A nanobody against a UPF0102 protein, one variant at a time

The starting design is a 122-residue nanobody that sits against a helix of its target and the loops and strand nearby. The target is the UPF0102 protein SAMN05192585_1197 from Eubacteriales, or possibly one domain of it. All structures and effects on binding described here come from computer modelling, and none is measured.

Target sequence: MRETGNKGEGYAAEYLKNNGYNTLARNYSSRYGEVDIIASKDEFIVFVEVKTRNSRCAYSPREAVDIAKMRKITKTALCYLQEHPSTLQPRFDVIEIVTKANEPFSVLSCDHIINAFDSVL

Starting design: QVQLQESGGGLVQAGGSLRLSCAASGRTDDVLTMGWFRQAPGKEREFVAAVITQVGNTYNADSVKGRFTISRDNAKNTVSLQMNSLKPEDTAVYYCAANEGLSLRLSSYDYWGQGTQVTVSS

Here is the predicted structure of the unmutated complex.
């Protein structure tokens, strides 16, 4: 349900802070879609999609972000950059979180995939 | 599908200025980023400057920051590079490039012009 996804996003946001990222926005919405986390580090402004899955998924949860989702994220990033001009280079990342099935939120793994996809219209 | 044509190159004295232009034609609706790269003899092609065409955010390599200014002309699908305080080390072939994404990495640019020579004499 959305509660698990919200806790995954919170976990991912804290993970990013602990790794030196400055959070600029969470759940940023546009008429095209939304971006889960927008953060900055070094020369990058990073648009992050958080994918949370439970451990009962026996196969790899590493499905690529599909083209339609990439387009929505790209258009929403353009909206953000229009509202918040930045000299930082755009980058698109994915954070994959696997949790224990049938238990209170408990993270088994957190994988930060840098440059997970190129933006596309 | 997208064609890029550079203009404005030439020979200039050190300390002088040049303005390069790049006109995009064809299926330009999908282009998000346009920019300039340069390649000196015996060197790898390097990033110079870029602009996100729809929003106007610009980016400059450190070596040209403060001297080069990239801009766009909304009317003509044209991007220009104003080059001031030119130095002999700016001598290179300058290539216009276009990217259907927002990445500034060399490998992300899909379309390239033929290049225009800039020569800065001491």
């Amino acid at each position: 349900m959305r509660e698990t996804g919200n806790k995954g996003e919170g976990y991912a946001a804290e993970y990013l802070k602990n790794n030196g990222y400055n959070t600029l926005a969470r759940n940023y919405s546009s008429r095209y879609g939304e971006v889960d986390i927008i953060a900055s580090k070094d020369e990058f402004i990073v648009f992050v999609e958080v994918k949370t899955r439970n451990s009962r998924c026996a196969y790899s949860p590493r499905e690529a972000v599909d083209i339609a989702k990439m387009r929505k994220i790209t258009k929403t990033a353009l909206c953000y950059l229009q509202e918040h001009p930045s000299t930082l280079q755009p980058r698109f990342d994915v954070i994959e979180i696997v949790t224990k099935a049938n238990e209170p939120f408990s993270v088994l793994s957190c994988d930060h995939i840098i440059n997970a996809f190129d933006s596309v219209l | 599908q997208v064609q890029l044509q550079e203009s404005g190159g030439g020979l200039v004295q050190a300390g002088g200025s040049l303005r390069l232009s790049c006109a995009a034609s064809g299926r330009t609706d999908d282009v998000l980023t346009m920019g300039w790269f340069r390649q000196a003899p015996g060197k790898e092609r390097e990033f110079v400057a870029a602009v996100i065409t729809q929003v106007g955010n610009t980016y400059n390599a450190d070596s040209v920051k403060g001297r080069f200014t990239i801009s766009r002309d909304n009317a003509k699908n044209t991007v220009s590079l104003q080059m001031n305080s030119l130095k002999p080390e700016d001598t290179a072939v300058y290539y216009c490039a276009a990217n259907e994404g927002l990445s500034l990495r060399l490998s992300s640019y899909d379309y390239w012009g033929q290049g225009t020579q800039v020569t800065v004499s001491s």

Residues are numbered sequentially along each chain, without an antibody numbering scheme. In the binder's CDR1, L32 rests on target L78 and L121. In CDR2, V55 meets target Q82, and N57 hydrogen-bonds to the backbone of target S86. Its neighbour Y59 lies along target T87 to P90, hydrogen-bonding to the L88 backbone. In CDR3, L102 nestles against target L78, P90, F92 and S119, and its backbone hydrogen-bonds to S119. Binder L104 touches target Q89, and R105 forms a salt bridge with target D118.

Every mutation is in the binder. Each variant is made from the running best, initially the starting design, and compared with it.

1. Problem: Do L32M and L102F render the binder less effective at binding the target in the model? Solution: Yes, less effective. The original leucines, in CDR1 and CDR3, both cover target L78. With a flexible methionine and a bulky phenylalanine in their places, no reliable binding pose emerges. Both replacements are hydrophobic, so shape may matter here, though the blame cannot be divided. The starting design stays.

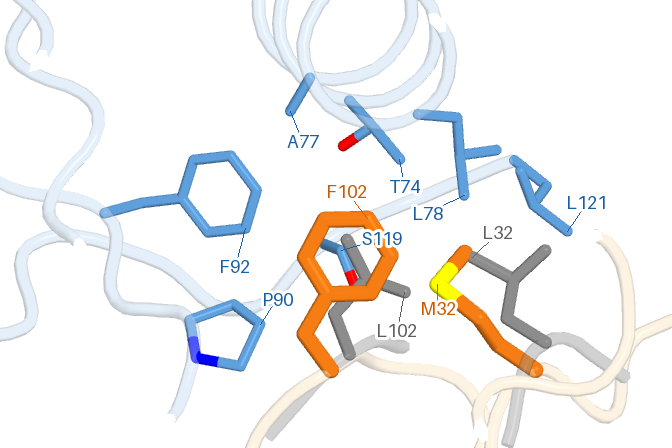
L32M and L102F near target L78, P90, F92 and L121, with old side chains in gray, new ones in orange and target residues in blue. The close-ups each come from a single predicted structure, whose polar contacts are dashed; the text goes by what most predictions agree on, which may be fewer bonds.

2. Problem: Predicted gain, loss or no change from D30N with Y59N? Solution: Loss. Binder D30 only grazes target L121, whereas Y59 spreads its ring along target T87 to P90. Asparagine is too small to cover that stretch, which may be why the model cannot place this variant with confidence, although D30N could contribute. Neither mutation is kept.

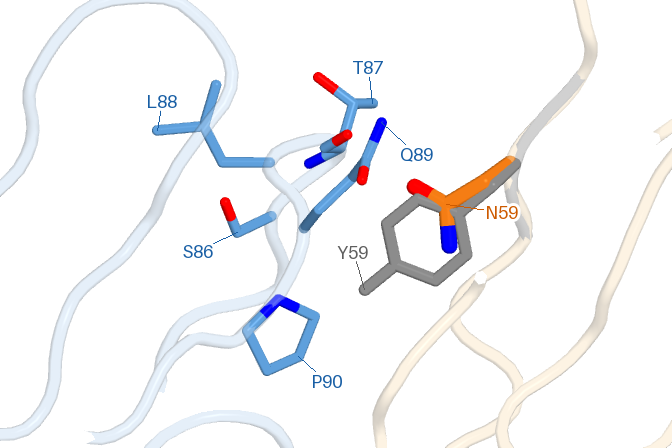
Y59N beside target S86 to P90, with the variant laid onto the earlier design's pose.

3. Problem: With D29Y and Y59R, would the binder be expected to hold the target more firmly? Solution: No, less firmly. Binder D29 lies at the fringe, brushing target L121. Arginine at 59 has ample length, but offers a charged, flexible chain to the uncharged stretch that the tyrosine ring covers. That mismatch is a plausible cause, though D29Y comes with it and the pose is too uncertain to inspect. Both are dropped.

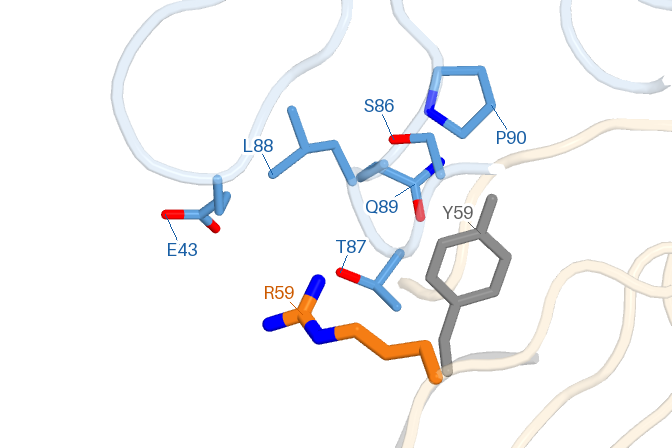
Y59R with target S86 to P90 and E43.

4. Problem: Does Y59E alone weaken predicted binding? Solution: Yes, it weakens it, and no dependable pose remains. This time the change at 59 is isolated. Glutamate lacks the flat ring that lies against target L88 and P90, and its charge is costly to bury. The inference is that tyrosine helps seat CDR2 on the target, and Y59 stays.

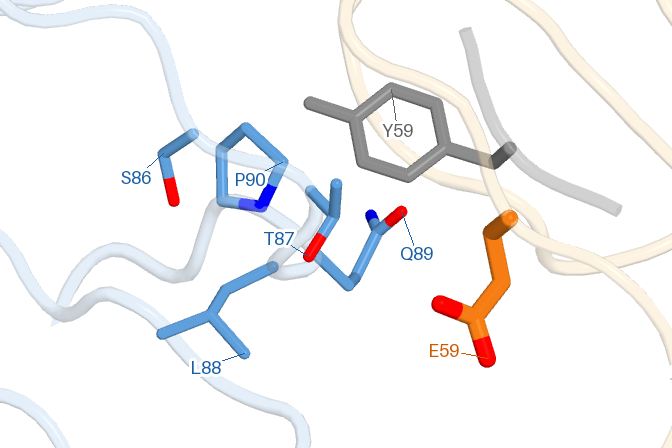
Y59E beside target S86 to P90.

5. Problem: Gain, loss or no change in computed binding from V55I with D110R? Solution: Gain. In CDR2, V55 reaches target Q82, while the longer isoleucine also reaches L81 on the same helix. Position 110 in CDR3 makes no lasting contact as either residue, and binder Y59 loses its hydrogen bond to target L88. The added hydrophobic packing is a likely benefit, but an indirect effect of the charge reversal cannot be excluded. This variant becomes the running best.

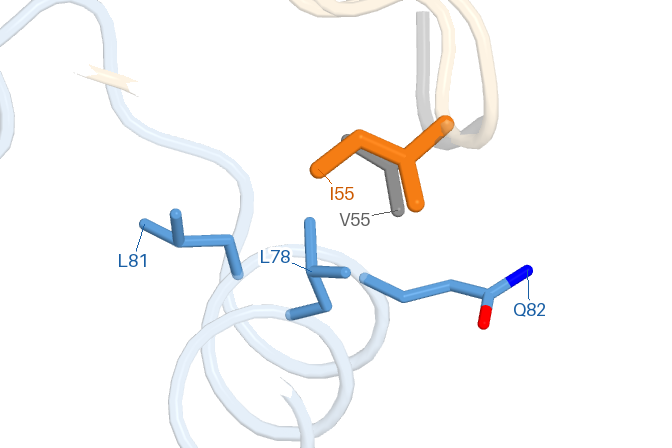
V55I against target L78, L81 and Q82.

6. Problem: Would G101M give the binder a firmer predicted hold? Solution: No, a less firm one. Binder G101, in CDR3, scarcely meets target S119, while methionine settles against target D118. The extra contact does not explain the decline, but it shows that touching more of the target need not help. The running best keeps its glycine.

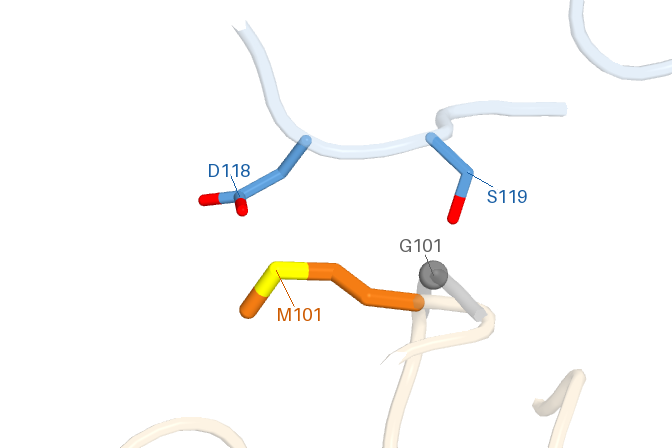
G101M next to target D118 and S119.

7. Problem: Do T33V and Q54R make the modelled binder less effective? Solution: No, more effective. Position 33 in CDR1 has no persistent target contact before or after. In CDR2, Q54 only skims target L78 and L121, whereas R54 rests properly on L121. Arginine's long hydrocarbon stem can cover a leucine while its charge stays in water. That may account for the gain, though the mutations are not tested apart. Both enter the running best.

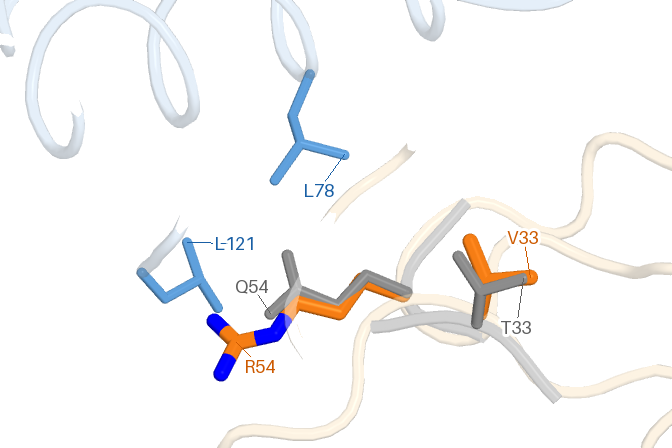
Q54R and T33V, with target L78 and L121.

8. Problem: Predicted gain, loss or no change from L104R with R105T? Solution: No appreciable change. Like the leucine, binder R104 leans on target Q89, and it adds hydrogen bonds to the backbone of target T87 and L88 and, through its own backbone, to Q89. However, T105 merely brushes Q89, giving up R105's contact with target N115 and salt bridge to D118. Binder Y59 also slips off target L88 and P90. These changes appear to cancel, and the running best stands.

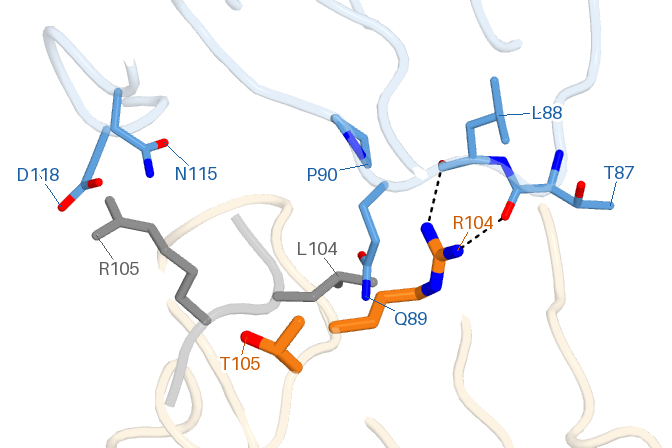
L104R and R105T with target T87 to P90, N115 and D118.

9. Problem: With S103G and L106R, is the binder expected to grip more firmly? Solution: No, less firmly. Binder S103 lightly touches target P90, D118 and S119, and glycine keeps only the faint contacts with P90 and S119. Position 106 has no regular target partner either way. Between them, R105 loses its salt bridge to target D118. A more flexible CDR3 with an added positive charge may be less well organized, but that is conjecture. Neither mutation is retained.

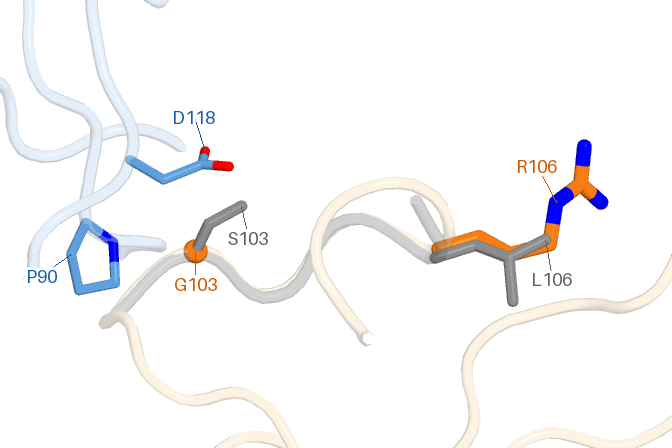
S103G and L106R, with target P90 and D118.

10. Problem: Does G101H reduce the binder's predicted effectiveness? Solution: No, it increases it. Where glycine hardly reaches target S119, histidine lies against target D118 and hydrogen-bonds to the S119 backbone. Methionine's side chain makes no such bond in variant 6, which may explain the difference. The gain comes even though binder Y59 loses its packing with target P90, L102 its packing with S119, and R105 its salt bridge to D118. H101 joins the running best.

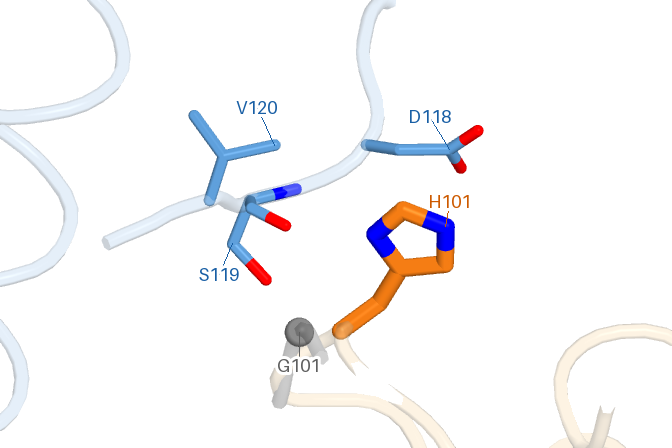
G101H beside target D118, S119 and V120.

11. Problem: Gain, loss or no change in the model from L32I with Y59V? Solution: A large loss, with no trustworthy pose. In the running best, binder L32 covers target L121, and Y59 covers target T87 and L88. Both replacements branch close to the backbone, and valine is far shorter than tyrosine. Hydrophobic character alone seems insufficient at one or both sites. The pair is discarded.

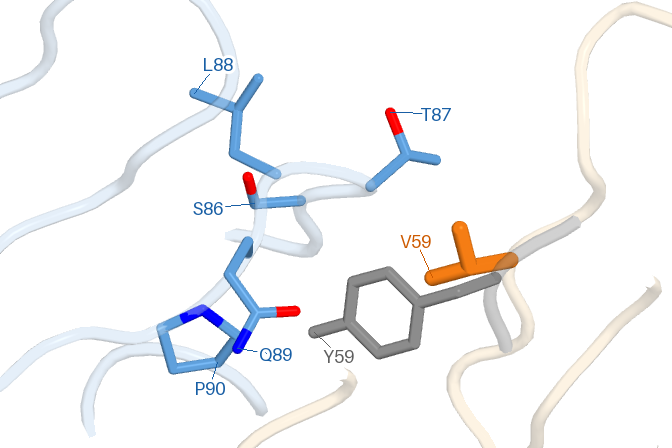
Y59V beside target S86 to P90.

12. Problem: Would I55S and R105L be predicted to tighten the binder's hold? Solution: No, they loosen it greatly, and the model finds no convincing placement. Binder I55 lies on target L81 and Q82, and R105 on target N115. Serine removes most of the hydrophobic bulk facing the helix. Since variant 8 replaces R105 without a net penalty, I55S is the likelier cause, though this is unproven. The running best is unchanged.

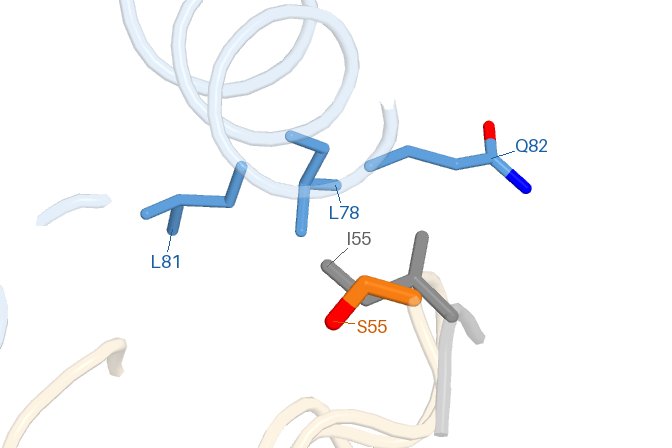
I55S near target L78, L81 and Q82, with the variant laid onto the earlier design's pose.

13. Problem: Do N57F and H101T leave the binder less effective in the prediction? Solution: Yes, far less effective, with its position uncertain. Binder N57 by now hydrogen-bonds to the backbone of target L81, and H101 to that of target S119. Phenylalanine's side chain cannot make such a bond, and threonine may be too short to stand in for histidine. Either loss could matter, and neither mutation is carried forward.

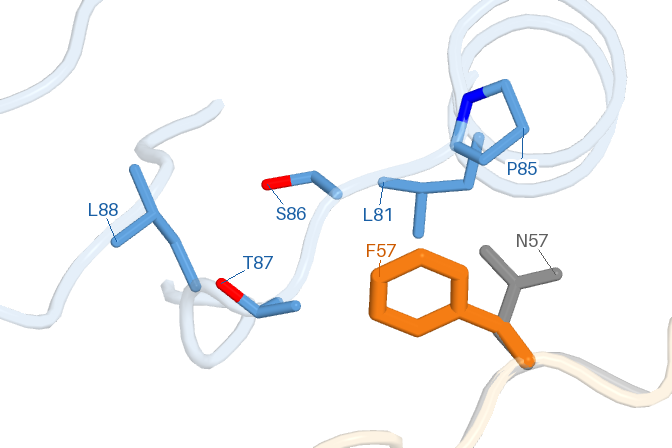
N57F near target L81 and P85 to L88, with the variant laid onto the earlier design's pose.

14. Problem: Computed gain, loss or no change from I52R with H101G? Solution: A large loss, and no clear pose. Binder I52, in CDR2, just grazes target L78 and L81, so arginine would bring a big charged group close to hydrophobic surface. Glycine surrenders H101's contacts with target D118 and S119. Earlier designs dock with G101, which casts suspicion on I52R without isolating it. Both are rejected.

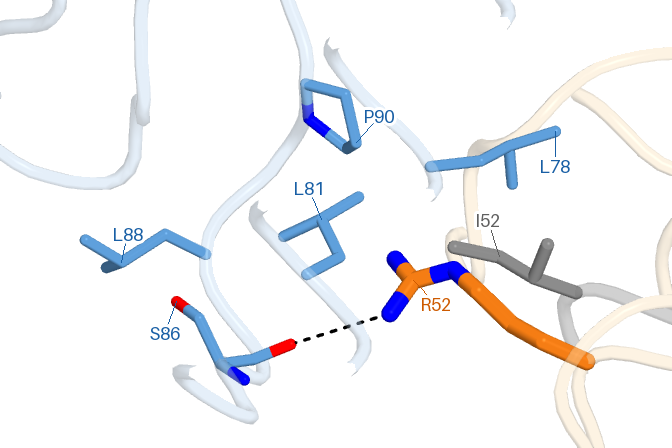
I52R among target L78, L81, S86, L88 and P90.

15. Problem: With L32Y and L102F, would the modelled binder hold on more firmly? Solution: No, much less firmly. Binder L32 rests on target L121, and L102 fits against target L78, P90 and F92. With aromatic rings at both positions, the model cannot settle on a pose. The rings may suit these surfaces less well than the compact leucines, which the running best keeps.

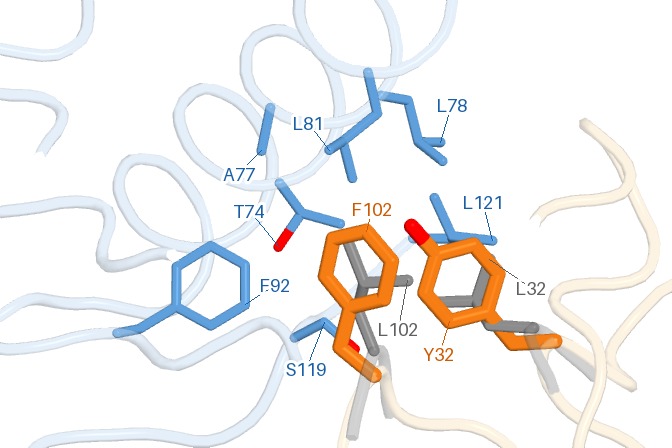
L32Y and L102F with target T74, L78, L81, F92 and L121.

16. Problem: Do Y59D and H101K make predicted binding less effective? Solution: Yes, far less effective. Aspartate removes the ring covering target T87 and L88, echoing Y59E. Lysine could in principle pair with target D118, but it replaces the histidine that bonds to the target S119 backbone, and no credible pose supports such a pairing. The running best retains Y59 and H101.

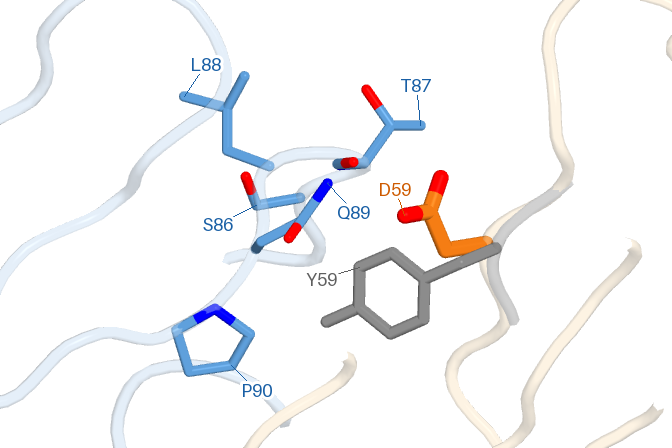
Y59D beside target S86 to P90, with the variant laid onto the earlier design's pose.

17. Problem: Predicted gain, loss or no change from L32I with L102F? Solution: A large loss. Binder I32 still meets target L121. F102 keeps leucine's packing on target L78, P90 and F92 and its backbone hydrogen bond to S119, while extending its packing to L81 and S119. Binder I55 also gains target L78. These contacts do not explain the result. Every variant with F102 fares worse, but each also alters L32, so neither can be singled out. Both leucines stay.

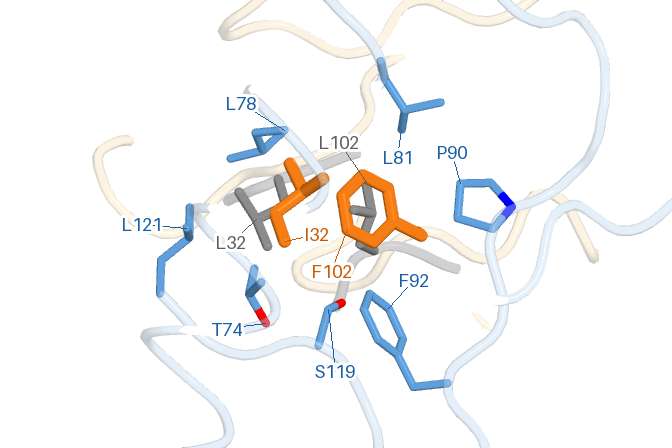
L32I and L102F with target L78, L81, P90, F92, S119 and L121.

18. Problem: Would H101M and S103T give a firmer hold in the model? Solution: Yes, a firmer one. Binder M101 keeps the contact with target D118 but loses histidine's hydrogen bond to S119. T103 lightly touches target S119 as well as the P90 that serine brushes. Between them, L102 gains packing on target T74 and a backbone-to-backbone hydrogen bond with S119, suggesting a better-seated loop. Methionine at 101 is a setback in variant 6, so its value seems to depend on its surroundings, perhaps including T103. Both mutations are kept.

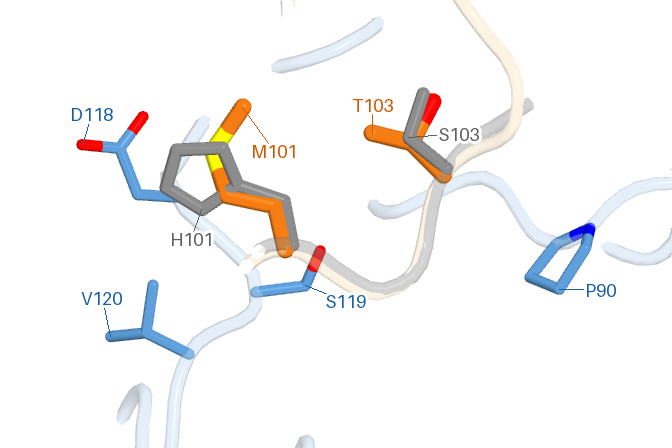
H101M and S103T with target P90, D118, S119 and V120.

Variant 18 is the overall best, carrying T33V, Q54R, V55I, G101M, S103T and D110R relative to the start. Its predicted binding is far better than the starting design's, and its interface is modelled with confidence.

Final design: QVQLQESGGGLVQAGGSLRLSCAASGRTDDVLVMGWFRQAPGKEREFVAAVITRIGNTYNADSVKGRFTISRDNAKNTVSLQMNSLKPEDTAVYYCAANEMLTLRLSSYRYWGQGTQVTVSS

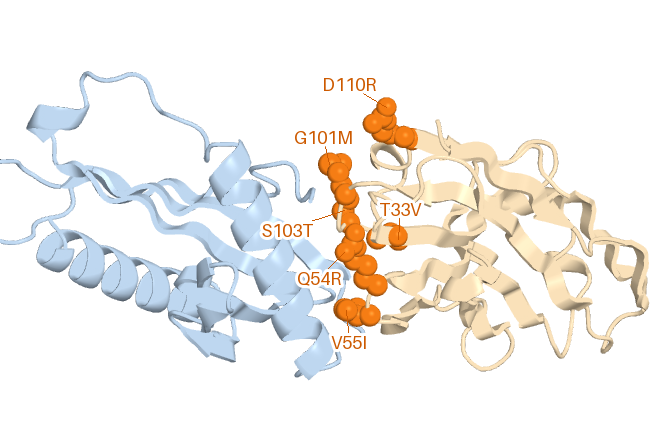
The final complex, with the target in pale blue, the binder in pale orange and side chains that differ from the start as orange spheres.

For this target, the predictions favor well-fitted hydrophobic side chains supported by hydrogen bonds to its backbone. Binder L102 covers target T74, L78, P90 and F92 while its backbone bonds to S119. Binder L32 covers target V120 and L121, with R54 also on L121, and I55 lies along target L78, L81 and Q82. The polar N57 bonds to the target L81 backbone, while the aromatic Y59 rests on target T87 and again bonds to the L88 backbone.

The rest of CDR3 appears more adaptable. Against target D118, the predictions favor histidine at binder 101, and more so methionine when paired with T103. Binder L104 and R105 meet target Q89 and N115, but they can be replaced together at little predicted cost, and the salt bridge to D118 seems dispensable.

The predictions argue most consistently against replacing Y59, or changing L32 and L102 together. On evidence from paired mutations only, they also discourage a small polar residue at 55, an aromatic ring at 57, arginine at 52 and glycine at 103. Extra bulk or extra contacts alone do not ensure better predicted binding.